# Mutating a nanobody against a PepSY domain protein

The target, a PepSY domain-containing protein from Roseobacteraceae: MSKLLLSTAAVLMLAAPAFAEDMKCNVPDQTTWMSQEDLTTMYVEQGYEVKNIKIDEGCYEIYGIDANGERVEIYVDPVTGIPVDAMSEESSDS

The starting nanobody: QVQLVESGGGLVQAGGSLRLSCAASGSISNAYAMGWYRQAPGKQRELVAAINSRGGISYADSVKGRFTLSRDNAKNTVYLQMNSLKPEDTAVYYCNVMLRRQYWGQGTQVTVSS

Predicted starting complex, target first:
Amino acid sequence: MSKLLLSTAAVLMLAAPAFAEDMKCNVPDQTTWMSQEDLTTMYVEQGYEVKNIKIDEGCYEIYGIDANGERVEIYVDPVTGIPVDAMSEESSDS
Amino acid sequence: QVQLVESGGGLVQAGGSLRLSCAASGSISNAYAMGWYRQAPGKQRELVAAINSRGGISYADSVKGRFTLSRDNAKNTVYLQMNSLKPEDTAVYYCNVMLRRQYWGQGTQVTVSS
Repeated sequence: MSKLLLSTAAVLMLAAPAFAEDMKCNVPDQTTWMSQEDLTTMYVEQGYEVKNIKIDEGCYEIYGIDANGERVEIYVDPVTGIPVDAMSEESSDS
Repeated sequence: QVQLVESGGGLVQAGGSLRLSCAASGSISNAYAMGWYRQAPGKQRELVAAINSRGGISYADSVKGRFTLSRDNAKNTVYLQMNSLKPEDTAVYYCNVMLRRQYWGQGTQVTVSS
């Protein structure tokens, strides 16, 4: 039944579990996540203008404007709000 | 301004335990999140364990069941209990606290010998 095969082919692409295994964040229990309200407050206090927050690749993804007026899209750990890419470069000693 | 000082690192044999401490010079009771990251030579720094203000805790898959994060807000201190240590846990461990901005400690070396 060719119609079934088309459905199976589409599911094959969607059922490719590698997408789930390759997620940037792997914290499926959302009860441990920071609320979007707290996340927004956290970033506004750092000087961001938060336009939207989405869930993508298991992370929160923040769309906004940074303190310099530049548009940003930031994937953050949903438990902590810390940018997933922030670890590649260190600030100087405090 | 907040300064973070890590302690408790050192040399330990595989299978052993260490307890890291991160003492903050100021109040961390208002932190959105706090925890530990590590960086091994030639690798990017990675999250090890962190806790948010709601008490939600995140662990790296490689340490789940072996490491335990805790905090004592009265002492402005974050702890990482590391059990069943492996050579691949060898790294510099950094404390992080997210208040109005991120604060990082200087790091403490953990070396696990086989």

The site combines helical target residues, including Thr32, Met42 and Glu45, with loop residues such as Asp77, Val79, Ile82 and Met87. Numbering is sequential along each chain, not by an antibody scheme. All structures and binding outcomes here are computed, not measured.

Each candidate is made from, and compared with, the best design so far: the reference.

## N52H and I57L

Will these CDR2 mutations let the binder engage the target more strongly? No, less strongly, by prediction. Binder Asn52 hydrogen-bonds to the backbone of target Thr32 and Val79, which Ile57 only grazes. Histidine may fit those bonds poorly, but the candidate has no reliable pose to check.

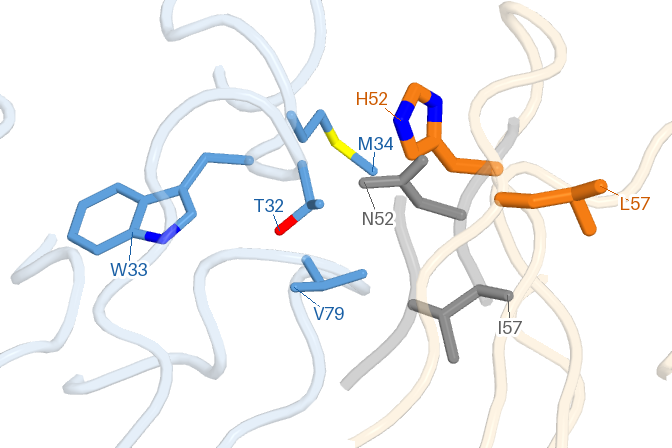
N52H and I57L near Thr32 and Val79, with old side chains gray, new ones orange and target residues blue. Dashes in these pictures mark polar contacts in a single prediction; some don't hold up in repeat predictions, and the text doesn't count them.

## R54L, G56S and M98T

True or false: would these mutations favor binding? False; they are predicted to disfavor it. In the reference, Arg54 hydrogen-bonds to the target's Trp33 backbone, Gly56 skims Thr32 and Val79, and CDR3's Met98 rests on Met42. The candidate's placement is uncertain, and no single mutation can be blamed.

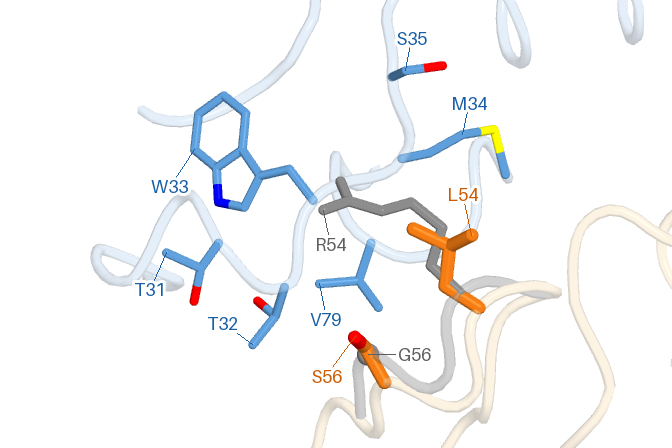
R54L and G56S overlaid on the reference pose near target Thr32, Trp33 and Val79.

## Y32H, R54W and S58F

Do these mutations reduce binding? No, predicted binding holds. The pose shifts, and CDR1's His32 still meets target Met42 and Glu45, without tyrosine's hydrogen bond. Trp54 trades a backbone bond for packing on Met34, Asp38, Thr41 and Met42, while Phe58 loses serine's contact with Val79. Gains and losses may cancel.

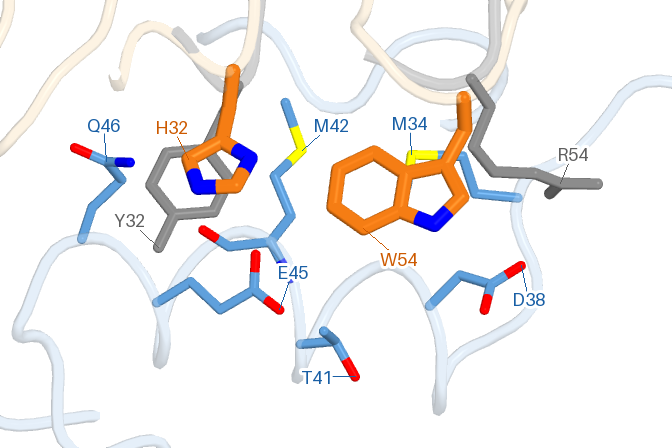
Y32H and R54W near target Met34, Met42 and Glu45, with the old binder overlaid on the new pose.

## Q102H

How does this CDR3 mutation affect binding? Predicted binding improves greatly, making this the reference. Gln102 brushes target Ile82 and Pro83, whereas His102 has no steady contact, so the gain may be indirect. The binder shifts, bringing its Tyr32 onto target Met34, Leu47 onto Met87 and Arg54 onto Thr32.

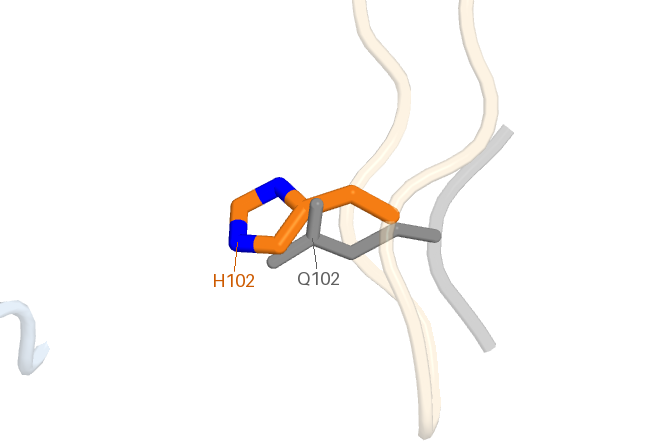
Q102H with the old binder overlaid on the new pose and no target residue close enough to draw.

## N30S, G56Y and R100N

Is this candidate weaker or stronger? Far weaker, by prediction, with no dependable pose. Binder Asn30 has no steady contact to lose. However, tyrosine adds bulk near target Thr32 and Val79, and asparagine cannot keep Arg100's salt bridge to Glu45.

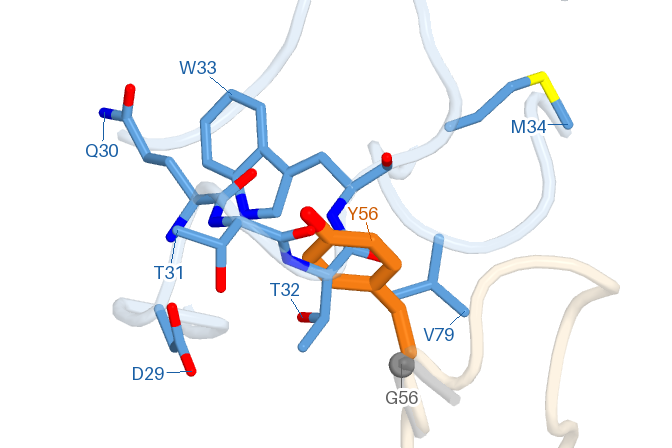
G56Y overlaid on the reference pose near target Thr32 and Val79.

## R100N

Is binding gained or reduced with R100N alone? It is predicted to be reduced. Binder Arg100 packs against target Glu45 and pairs with its charge. Short, neutral asparagine hardly reaches it, which probably explains the loss in this pose.

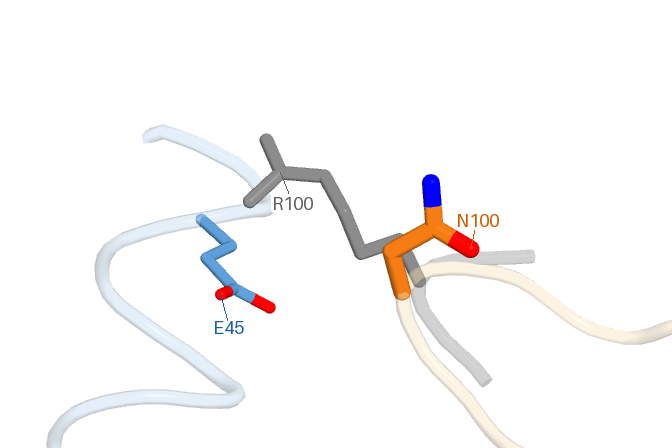
R100N beside target Glu45.

## G56Y

Will G56Y alone strengthen engagement? No, modelled binding is much weaker. The ring finds little to pack on, merely grazing target Val79 and Thr80. The binder shifts, and its Asn52 loses the bond to Thr32, while Tyr32 leaves Met34 and Leu47 leaves Met87.

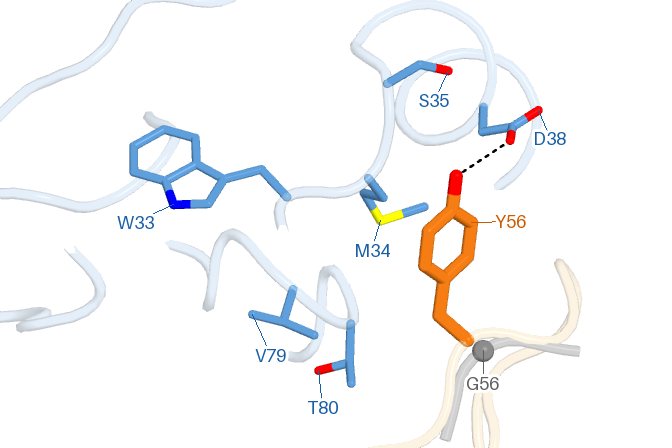
G56Y near target Val79 and Thr80, with the old binder overlaid on the new pose.

## G55L

True or false: would this CDR2 mutation favor binding? False; the prediction is much worse. Gly55 lightly touches target Thr32, but leucine makes no lasting contact. As the pose moves, binder Arg54 leaves Thr32 and Met98 leaves Ile82. The turn may need glycine's backbone freedom.

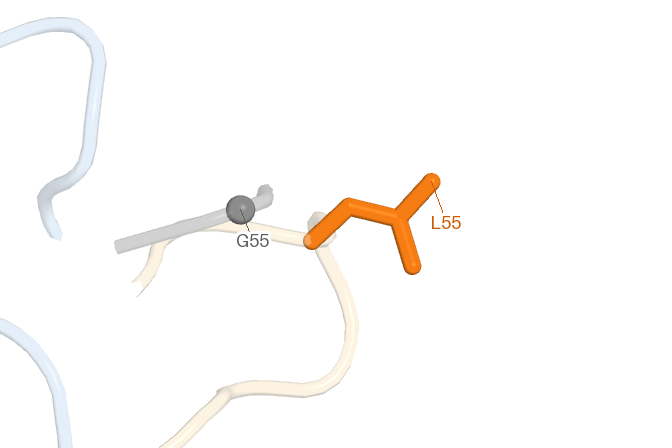
G55L, with no target residue close enough to draw.

## N52W, R54V and S58Y

Do these mutations reduce binding? Yes, sharply in the prediction, and no convincing pose emerges. All three replace hydrogen-bonding binder residues: Asn52 bonds to target Thr32 and Val79, Arg54 to Trp33, and Ser58 to Asp77. Two large rings may crowd this polar network.

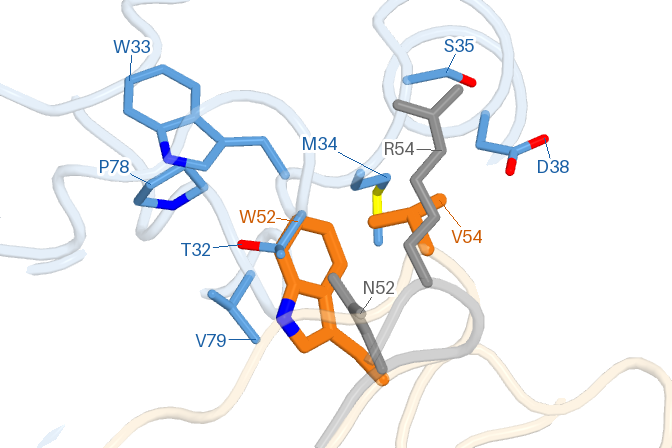
N52W and R54V overlaid on the reference pose near target Thr32, Trp33 and Val79.

## G56F and R100K

What is the outcome of this pair? Predicted binding improves, and both enter the reference. Phe56 packs on target Thr32, which glycine only skimmed, while Lys100 gives up the Glu45 salt bridge. In the shifted pose, binder Ala33 settles on Thr80 and Ile82. New packing plausibly outweighs the lost bridge, though neither mutation is tested alone.

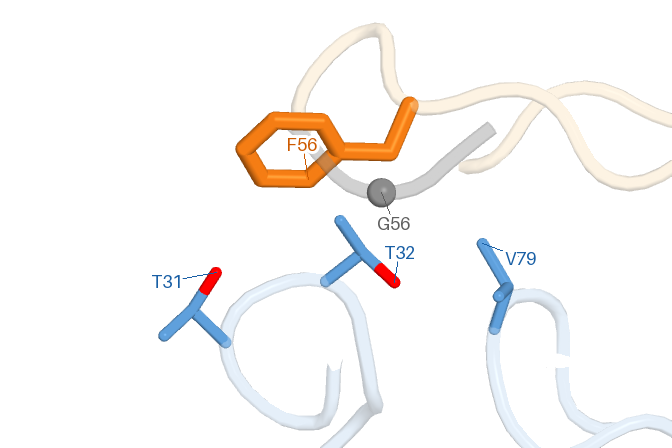
G56F near target Thr31, Thr32 and Val79.

## M34V, R54E and K100N

Is the binder weaker or stronger with these three? Stronger, by prediction, so this becomes the reference. Binder position 34 has no steady target contact before or after, Glu54 drops arginine's faint contacts, and Asn100 brushes target Glu45 and Gln46 as lysine does. The contacts do not explain the gain. With the salt bridge already gone, asparagine may now cost little.

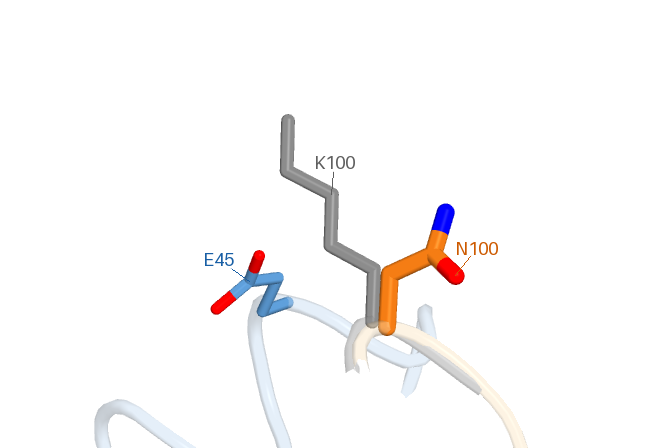
K100N beside target Glu45.

## F56M and N100D

Is binding gained or reduced here? It is greatly reduced in the model. Flexible Met56 only grazes target Thr32, where the ring packs. Asp100 loses touch with target Glu45, perhaps repelled by its like charge. Either could contribute.

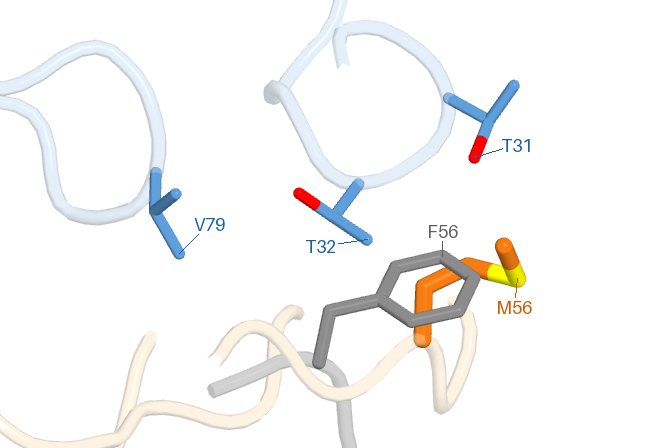
F56M near target Thr31, Thr32 and Val79.

## F56Y and H102P

Will this pair let the binder engage more strongly? No, far less strongly, by prediction. Tyr56 still packs on target Thr32. The reference's His102 now lies against Ile82 and Met87, but proline keeps only Ile82 and may distort CDR3. The pose shifts, and binder Tyr32 loses Glu45.

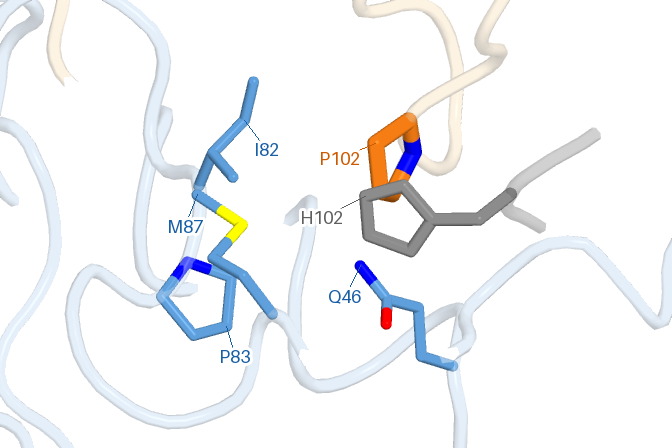
H102P near target Ile82, Pro83 and Met87.

## H102E

True or false: would H102E favor binding? False; it is expected to disfavor it. Glutamate gives up histidine's packing on target Ile82 and Met87 and just brushes Pro83. A carboxylate probably suits this nonpolar patch less than a ring does.

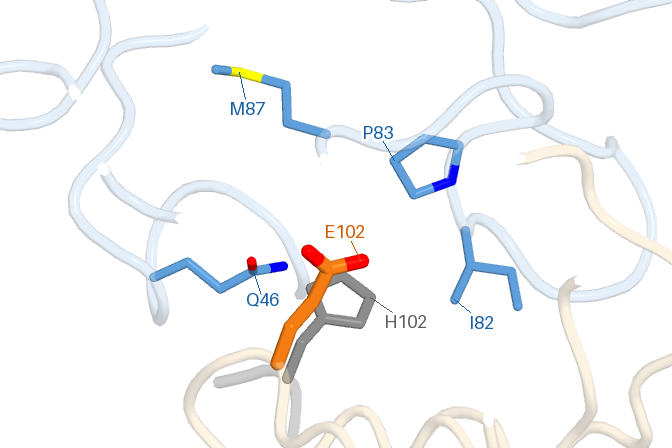
H102E near target Ile82, Pro83 and Met87.

## Y32W and I57V

Do these mutations reduce binding? Yes, the predicted drop is large. Trp32 keeps tyrosine's packing on target Met42 and Glu45 but loses the hydrogen bond, while position 57 stays marginal. The binder shifts, taking its Tyr37 off Ile82 and Leu47 off Asp77. Histidine also lacked that bond without a net loss, so bulk may matter more.

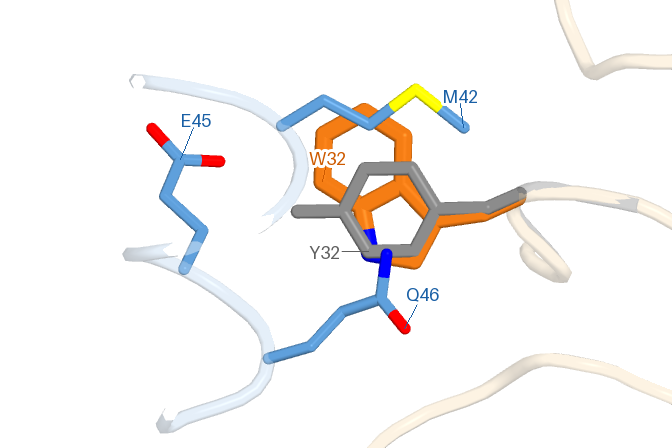
Y32W near target Met42, Glu45 and Gln46, with the old binder overlaid on the new pose.

## F56Y, S58D and H102Q

What happens to binding with these three? It is predicted to be badly impaired. Tyr56 stays on target Thr32, but Asp58 replaces serine's hydrogen bond to Asp77 with a nearby like charge. Gln102 touches Pro83 instead of Ile82 and Met87. Repulsion and lost packing may both contribute.

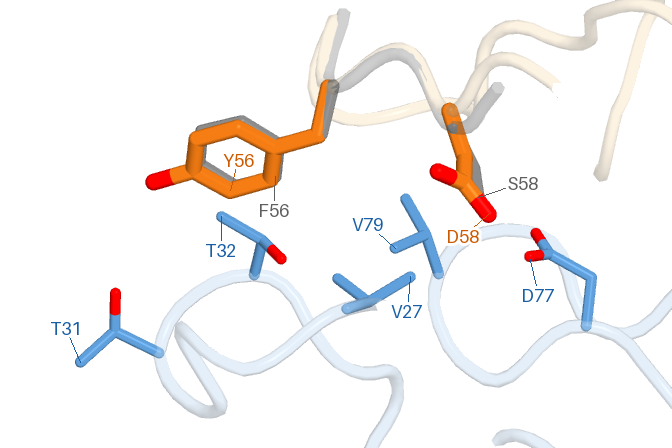
S58D and F56Y near target Asp77, Val79 and Thr32.

## What this target wants

The best design carries M34V, R54E, G56F, R100N and Q102H. It has a confidently modelled interface and far better predicted binding than the start.

Its sequence: QVQLVESGGGLVQAGGSLRLSCAASGSISNAYAVGWYRQAPGKQRELVAAINSEGFISYADSVKGRFTLSRDNAKNTVYLQMNSLKPEDTAVYYCNVMLNRHYWGQGTQVTVSS

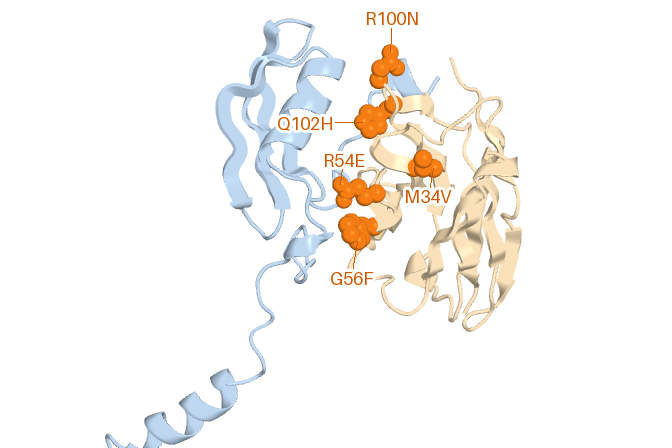
The final complex, with the target pale blue, the binder pale orange and mutated side chains as orange spheres.

The predictions favor covering the target's nonpolar Ile82–Met87 stretch with the binder's His102 and framework residues Tyr37, Arg45, Leu47 and Trp104. Backbone hydrogen bonds from Arg45 and Leu47 reinforce this contact.

In CDR2, they favor small polar side chains, with Asn52 bonding to the target's Val79 backbone and Ser58 to Asp77, alongside Gly55 and a Phe56 ring against Thr32. In CDR1, Tyr32 suits target Met42 and Glu45. The salt bridge from binder position 100 helps in an earlier pose but is absent from the final one.

The predictions argue against leucine at binder position 55, glutamate at 102 and tyrosine at 56, which fares poorly in every candidate carrying it. Evidence from combined mutations also cautions against larger residues at 32 and 52, proline at 102, and aspartate at 58 or 100, near the target's own negative charges.